# Mutating a minibinder against MecI

The target is the methicillin resistance regulatory protein MecI from Eubacteriales.

Target sequence: MDYHINESEYRLMDILWDVQPINSMELVGLCREQLGWKKSTTYTVLRNLGEKQILRNENAVVQALVSRGEIQRQESRDFLKKKFRGSLPAFIAAFLQEEKLTKKEAEELQELINQASEGGGNDSVF

Starting binder sequence: QSFFSGSSPFSLAREAAREPGLSRRQRRLFLLAYILFNLGYEKTASRLIERFRRIFEKKGREEIFDRLFPRN

Computed backbone of the complex, before any changes:
């Protein structure tokens, strides 16, 4: 299942994952303190995340249903799928062609590509 | 145009990279390491990940790094 969240939703989740379970009014307080959000903004973001089933808000207790790692992994898979048809070699090759790197940085990335293309020694998952 | 410019995802990782004062190129390499980690290629990228772990530790930002590169 694809978990697409925007930056505001991410910022709320980043607080929630550290403090959950938490009372919804306490979370409003944290979002005001840390993000400068109005109460209405926080409840709108909570509602949107609840509709996406990324968190639940039951009896004024808020809990994440999707972990930080799951969101991070999905974001990376979506990026690769959308931009490079899921091809990690295509991503790395494009990165090397597009970005101006120091000689040292380029050598490190080329070493990564070499290890990935050798497959049987270190990373057969490539 | 950069892979990571504009409204691309990874806003938390981008924000974290700015806190330790990384150069523009280092931020791009940091985001590459983050993507490789999350795609399951942490062994292949271990030297690059470890380099950034040391940078965050020297700046007193290891908690931010561990949030993005959690250990199970």
């Amino acid at each position: 299942m694809d978990y697409h969240i925007n930056e505001s939703e991410y910022r709320l989740m980043d607080i929630l994952w550290d403090v959950q379970p938490i009372n919804s009014m306490e979370l409003v307080g944290l979002c005001r303190e840390q993000l400068g959000w109005k109460k209405s903004t926080t409840y709108t973001v909570l509602r949107n995340l609840g509709e996406k089933q990324i968190l639940r808000n039951e009896n004024a207790v808020v809990q994440a249903l999707v972990s930080r790692g799951e969101i991070q992994r999905q974001e990376s898979r979506d990026f690769l799928k959308k931009k490079f048809r899921g091809s990690l070699p295509a991503f790395i090759a494009a990165f090397l062609q597009e970005e101006k790197l120091t000689k040292k940085e380029a050598e490190e990335l080329q070493e990564l590509i070499n290890q990935a293309s050798e497959g049987g020694g270190n990373d057969s998952v490539f | 145009q950069s892979f990571f410019s504009g409204s691309s995802p990874f806003s938390l990782a981008r924000e974290a990279a700015r806190e330790p004062g990384l150069s523009r190129r280092q931020r791009r390499l940091f985001l590459l390491a983050y993507i490789l980690f999350n795609l399951g290629y942490e062994k292949t990228a271990s030297r690059l990940i470890e380099r950034f772990r040391r940078i965050f530790e020297k700046k007193g930002r290891e908690e931010i790094f561990d949030r993005l590169f959690p250990r199970n």

All structures and binding effects described here are computed, not measured, and may be mistaken.

## Trial 1: R28→Y and G40→W

Binder R28 lies against target F95 and forms a salt bridge with E99, while binder loop residue G40 has no steady contact. What happens when both become aromatic?

Binding is predicted to weaken greatly, and the model cannot place the binder confidently. Losing the charge pair or crowding the loop could be responsible. The starting design remains the parent sequence, on which each trial builds until a variant outperforms it.

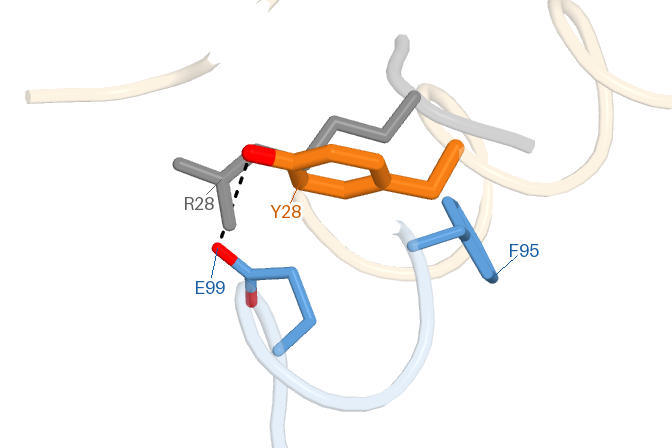
R28→Y near target F95 and E99, with the old side chain gray, the new one orange and target residues blue. Here and below, any dashes link polar atoms that lie close in one sampled model; the description keeps to bonds found in a majority of the models.

## Trial 2: K43→R

K43, in the binder's third helix, makes no consistent contact with MecI. Does arginine change anything?

The mutation is predicted to be harmless, but brings no gain and is not kept. R43 also finds no lasting partner, which probably explains the indifference.

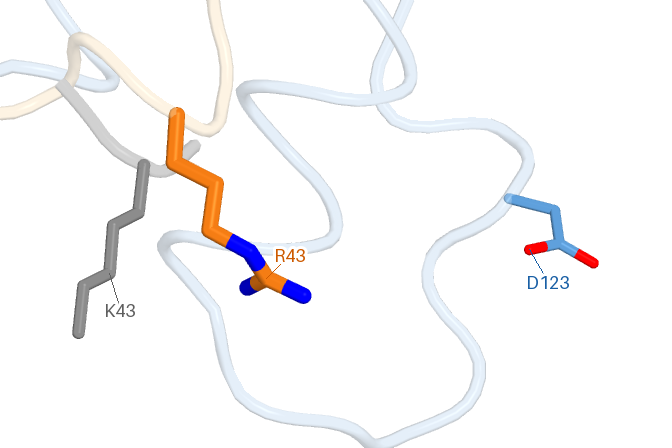
K43→R, shown with target D123.

## Trial 3: I35→T and L39→E

On the binder's second helix, I35 packs against target F79 and F91, and L39 against target S76, R77 and L80. Can polar side chains serve here?

By the model, this variant is far less likely to bind, and no reliable arrangement emerges. Burying polar groups against largely nonpolar surface is probably costly, though the two effects cannot be separated.

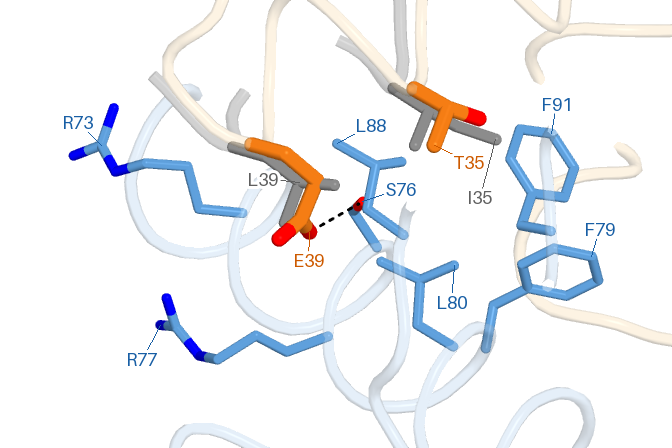
I35→T and L39→E among target S76, R77, F79, L80 and F91.

## Trial 4: R67→L and L68→P

In the binder's fourth helix, R67 forms salt bridges with target D14 and D18, lies against target R68 and hydrogen-bonds through its backbone to Q72. Binder L68 only grazes Q72. How do leucine and proline fare?

Together they are predicted to destabilize the complex severely, leaving its geometry uncertain. Leucine cannot pair with the aspartates and proline tends to break helices, so either may be to blame.

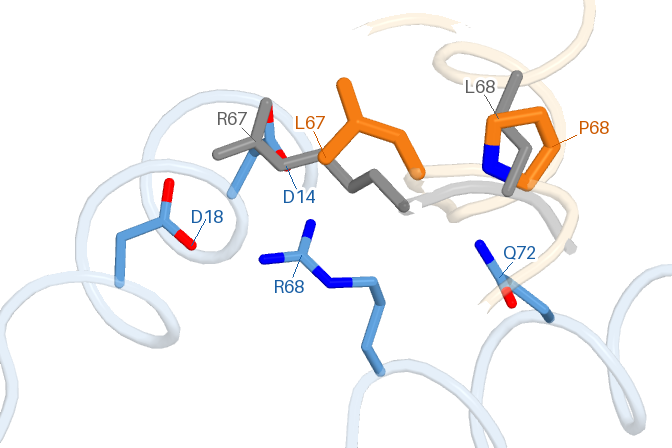
R67→L and L68→P, overlaid on the parent's pose, with target D14, D18, R68 and Q72.

## Trial 5: Y34→F and Y41→A

Binder Y34 touches and hydrogen-bonds to target Q72, and binder Y41 rests on target L88. What follows from trimming both?

The pair is predicted to be very harmful, and no binding mode is trustworthy. One mutation removes a hydroxyl and the other a whole ring, so lost hydrogen bonding and lost packing are both plausible causes.

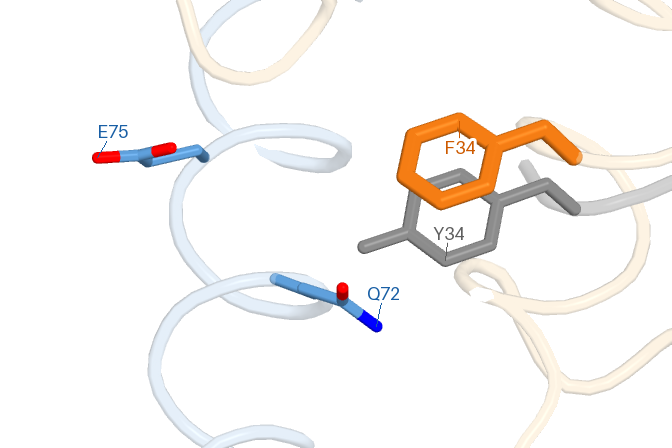
Y34→F beside target Q72 and E75.

## Trial 6: L32→N and L36→V

In the binder's second helix, L32 meets target F91, F95 and L109, while L36 meets target L88. What do asparagine and valine do in their places?

They are predicted to impair binding. The binder shifts: N32 touches F95 and hydrogen-bonds to target E99, V36 moves onto F91 and F95, and binder F4 loses those rings. The new hydrogen bond apparently does not repay the disturbed hydrophobic packing.

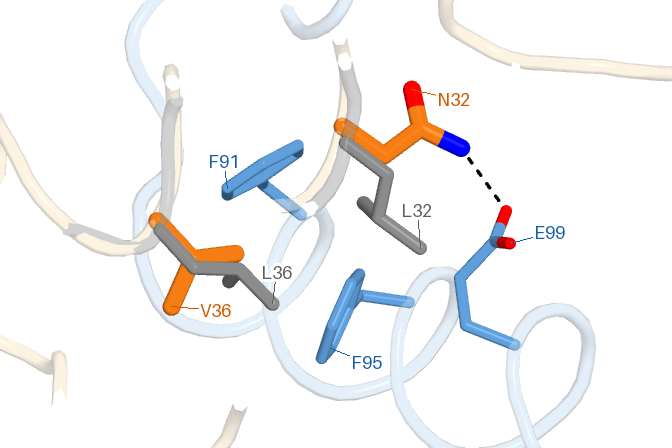
L32→N and L36→V with target F91, F95 and E99, the old binder overlaid on the new pose.

## Trial 7: P9→S and L39→N

Binder loop residue P9 leans on target E75, and binder L39 covers target S76, R77 and L80. Do neutral polar residues suit these spots?

The model makes this variant less likely to bind. S9 hydrogen-bonds to E75 and touches target Y10, but binder F10 loses E75, and N39 only skims the leucine's former partners. Those losses probably outweigh the gains.

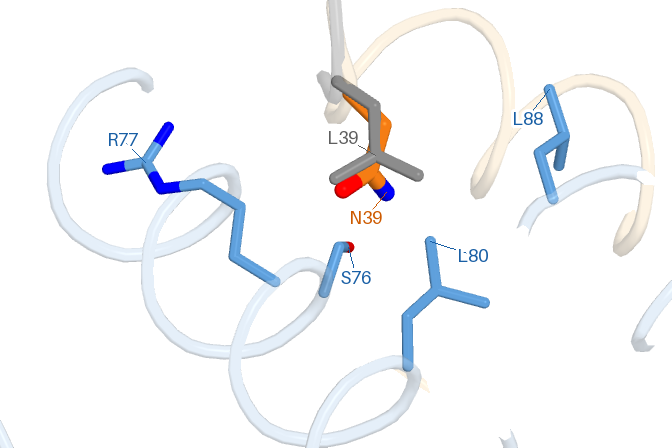
L39→N near target S76, R77, L80 and L88.

## Trial 8: F3→K

F3, in the binder's N-terminal loop, nestles among target F84, F91, A94, F95 and E98. What is the effect of lysine?

Predicted binding is about unchanged, and the parent sequence stays. K3 has no steady contact and binder F4 leaves F91 and F95, but in the shifted pose binder P9 reaches target Y10 and Q72, and binder N38 hydrogen-bonds to target S76. These contacts may compensate.

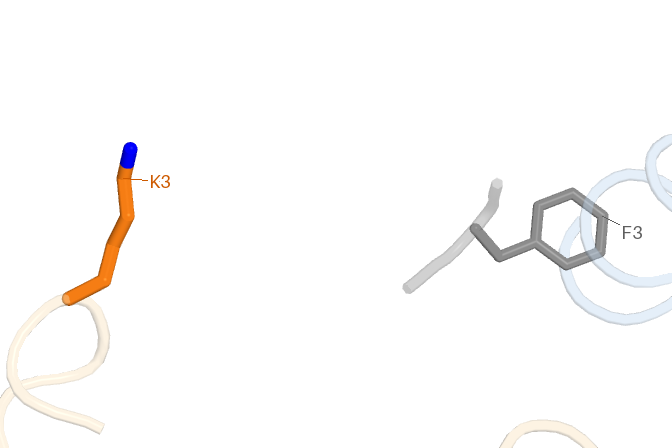
F3→K, the old binder overlaid on the new pose, with no target residue near enough to draw.

## Trial 9: P9→A

Binder P9 sits against target E75. Does its ring matter?

Alanine is predicted to leave binding essentially as it is, and is not adopted. A9 still touches E75, although binder R67 loses its backbone hydrogen bond to target Q72. A small side chain seems sufficient here.

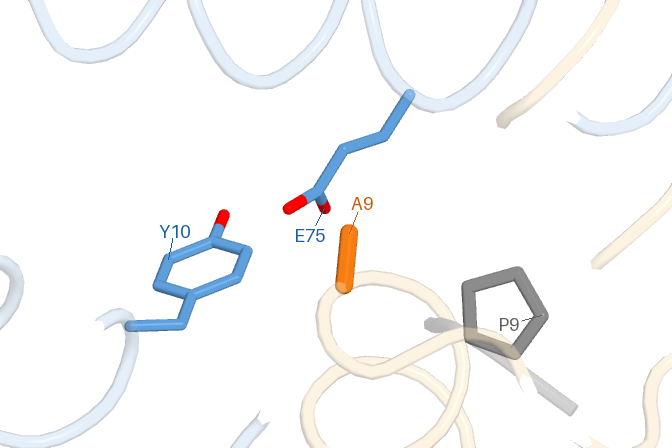
P9→A with target Y10 and E75, the old binder overlaid on the new pose.

## Trial 10: Q1→Y and F3→T

Binder Q1 brushes target E98, and binder F3 occupies the patch around target F84, F91 and F95. What if the aromatic ring moves to the first position?

This is predicted to weaken binding. Neither new residue holds a contact, and binder F4 loses F91 and F95. F3→K is tolerated despite similar losses, so the missing F3 ring alone does not explain the result.

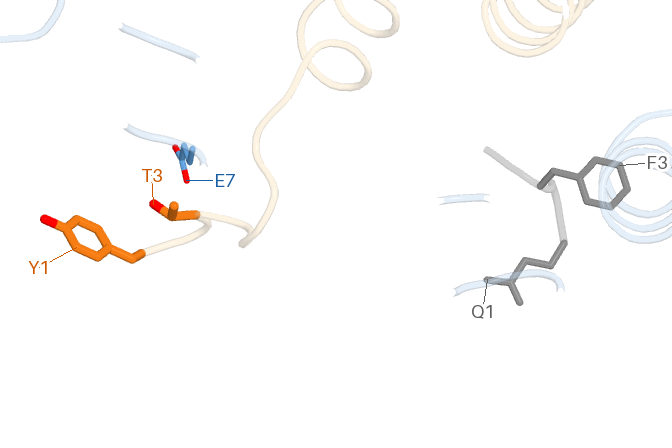
Q1→Y and F3→T with target E7, the old binder overlaid on the new pose.

## Trial 11: R25→F and R28→K

Binder R25 pairs with target E105, while binder R28 pairs with target E99 and touches F95. How do phenylalanine and lysine compare?

The complex is predicted to be destabilized. F25 packs against target F95, L101 and E105, and K28 bridges to target E98 and E99. However, the E105 salt bridge disappears and binder F3 loses F91, F95 and E98, so the new contacts may come at the expense of better ones.

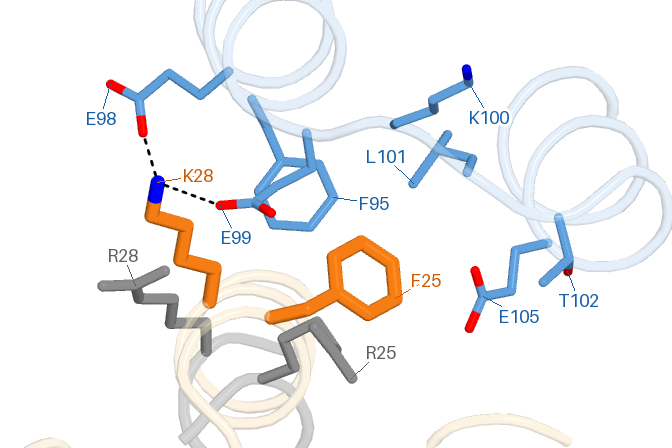
R25→F and R28→K among target F95, E98, E99, L101 and E105.

## Trial 12: L32→M and T44→K

Binder L32 contacts target F91, F95 and L109, and T44, in the binder's third helix, contacts target L112 and Q115. What comes of longer side chains at both?

Binding is predicted to strengthen, and this variant becomes the parent sequence. M32 keeps both aromatic partners and trades L109 for target I92, K44 touches Q115, and binder N38 gains a hydrogen bond to target S76. Flexible, nonpolar methionine may fit this patch better, but neither mutation is tested alone.

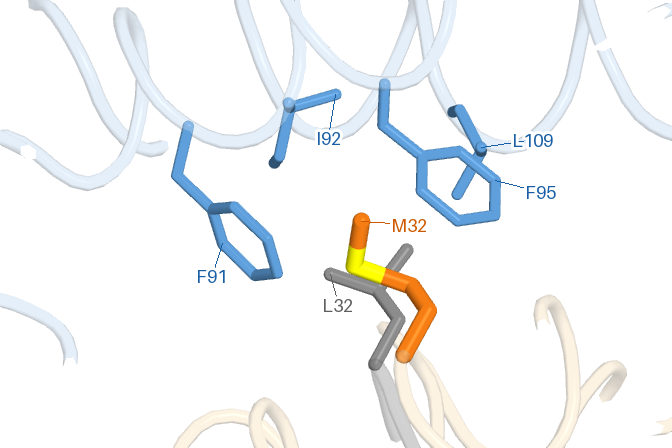
L32→M with target F91, I92, F95 and L109.

## Trial 13: M32→D

Binder M32 now lies against target F91, I92 and F95. Can aspartate take its place?

The mutation is predicted to impair binding drastically, with no dependable placement of the binder. A short, charged side chain would give up water without finding a partner among these nonpolar residues, which likely explains the penalty.

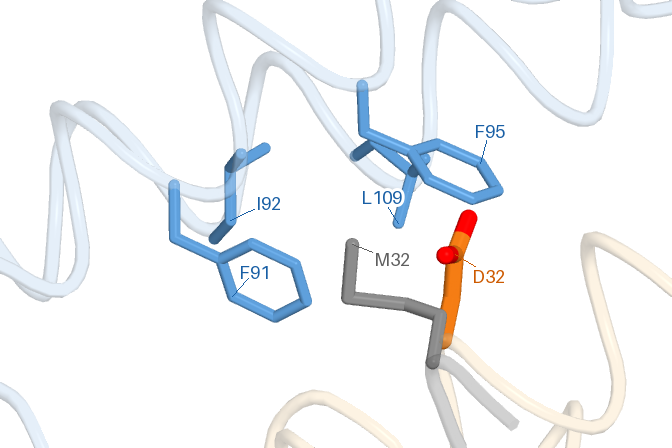
M32→D, overlaid on the parent's pose, with target F91, I92, F95 and L109.

## Trial 14: L68→F

Binder L68 makes only glancing contact with target Q72. Does an aromatic ring make a difference?

It is predicted to be helpful, and F68 joins the parent sequence. The ring only brushes target Y10 and Q72, while binder N38 gains a hydrogen bond to the Q72 backbone. Direct contact explains little, so the benefit may come from how the binder's helices settle.

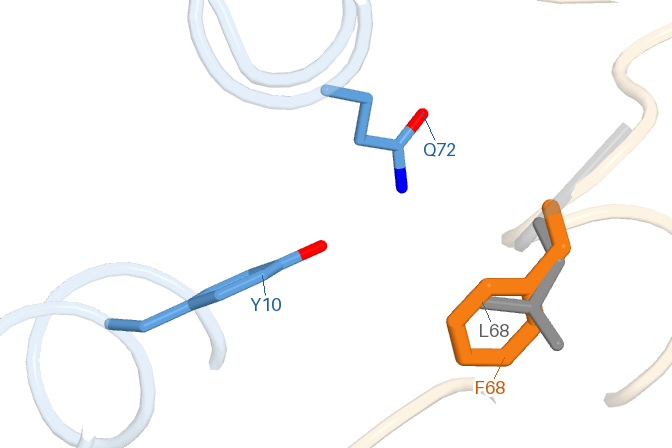
L68→F near target Y10 and Q72.

## Trial 15: N38→M

N38, late in the binder's second helix, packs against target Q72, R73 and S76, hydrogen-bonding to S76 and the Q72 backbone. How does methionine perform here?

Binding becomes far less likely, by the model, and no convincing pose is found. Methionine lacks the amide that makes those hydrogen bonds, a probable cause.

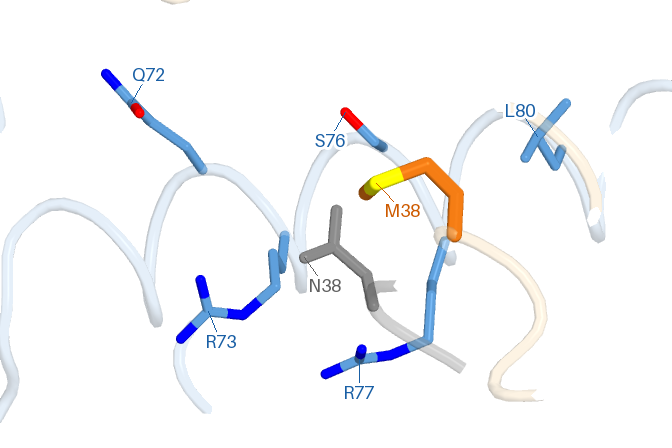
N38→M among target Q72, R73, S76, R77 and L80.

## Trial 16: L39→K

In the parent sequence, binder L39 rests on target S76 and R77. What does a positive charge do there?

A large weakening of binding is predicted. K39 touches target L80 instead, and distant binder contacts with target E7, D14 and E105 loosen. Repulsion from R77 may contribute, but variants carrying glutamate or asparagine also fare poorly, suggesting a general preference for a nonpolar residue.

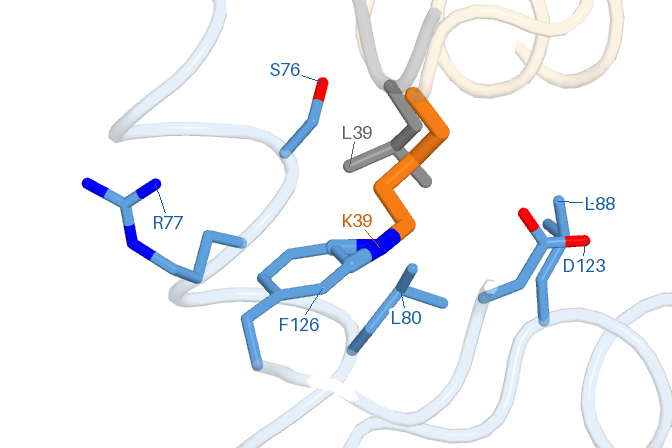
L39→K with target S76, R77, L80, L88, D123 and F126.

## Trial 17: L48→N

L48, in the binder's third helix, scarcely reaches target E108 and L109. What happens with asparagine?

It is predicted to be strongly harmful. N48 hydrogen-bonds to E108, while binder N38 loses its bond to the target Q72 backbone. These modest changes hardly account for so large an effect; leucine may support the binder's own fold.

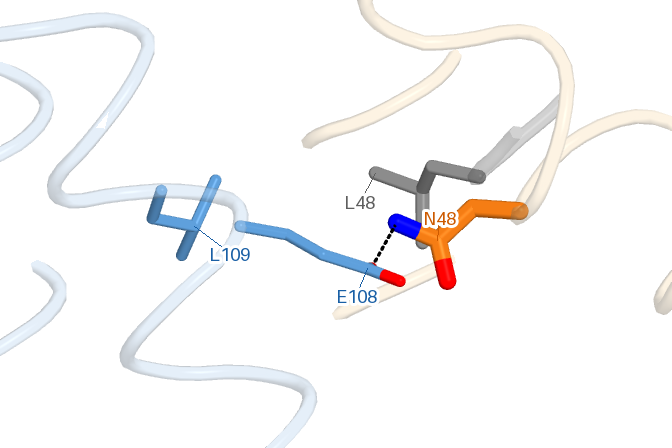
L48→N beside target E108 and L109.

## Trial 18: N38→Q

Binder N38 hydrogen-bonds to target S76 and the backbone of Q72. Is the same amide on a longer arm equivalent?

Glutamine is predicted to destabilize the complex greatly. Q38 bonds to Q72 and the target R73 backbone, but no longer to S76 or the Q72 backbone. Taken with N38→M, this suggests that reach matters as well as polarity.

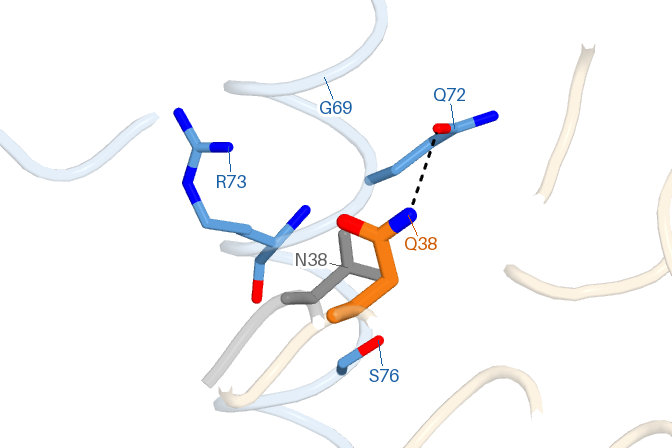
N38→Q among target G69, Q72, R73 and S76.

## Trial 19: Y34→N and R67→T

Binder Y34 lies on target Q72, and binder R67 forms salt bridges with target D14 and D18. How do smaller, neutral residues fare?

They are predicted to impair binding severely and are not kept. N34 hardly reaches Q72, T67 touches target R68 without pairing with the aspartates, and binder N38 loses its bond to the Q72 backbone. Lost salt bridges and lost packing could both contribute.

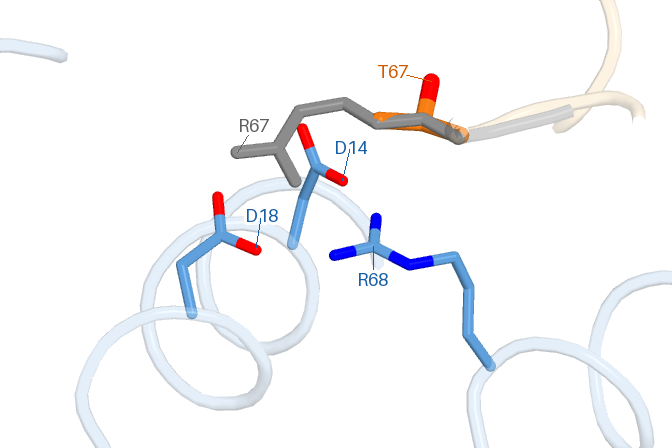
R67→T near target D14, D18 and R68.

## The final design

The best design carries L32→M, T44→K and L68→F, and by the model it is far more likely to bind than the starting design. Its interface is predicted with confidence.

Final binder sequence: QSFFSGSSPFSLAREAAREPGLSRRQRRLFLMAYILFNLGYEKKASRLIERFRRIFEKKGREEIFDRFFPRN

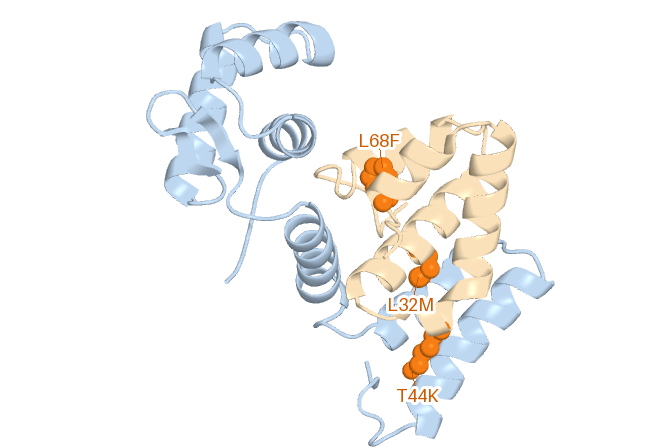
The whole final complex, with the target pale blue, the binder pale orange and side chains that differ from the start as orange spheres.

## What MecI wants from a binder

The predictions favor a nonpolar face on the binder's second helix: M32 against target F91, I92 and F95, I35 against target F79 and F91, L36 against target L88, and L39 against target S76 and R77. Beside that face they favor asparagine at binder position 38, sized to hydrogen-bond with target S76 and the Q72 backbone.

Around this core, they favor keeping binder R25, R28 and R67 opposite target E105, E99 and D14/D18 respectively, and tyrosines at binder positions 34 and 41. That evidence, like that for I35 and L36, comes only from paired mutations. Binder L48 and F68 are preferred despite little target contact, whereas binder positions 3, 9 and 43 each tolerate a substitution.

The predictions disfavor charged or polar residues at binder positions 32 and 39, longer side chains at 38, and giving up hydrophobic packing for a new hydrogen bond.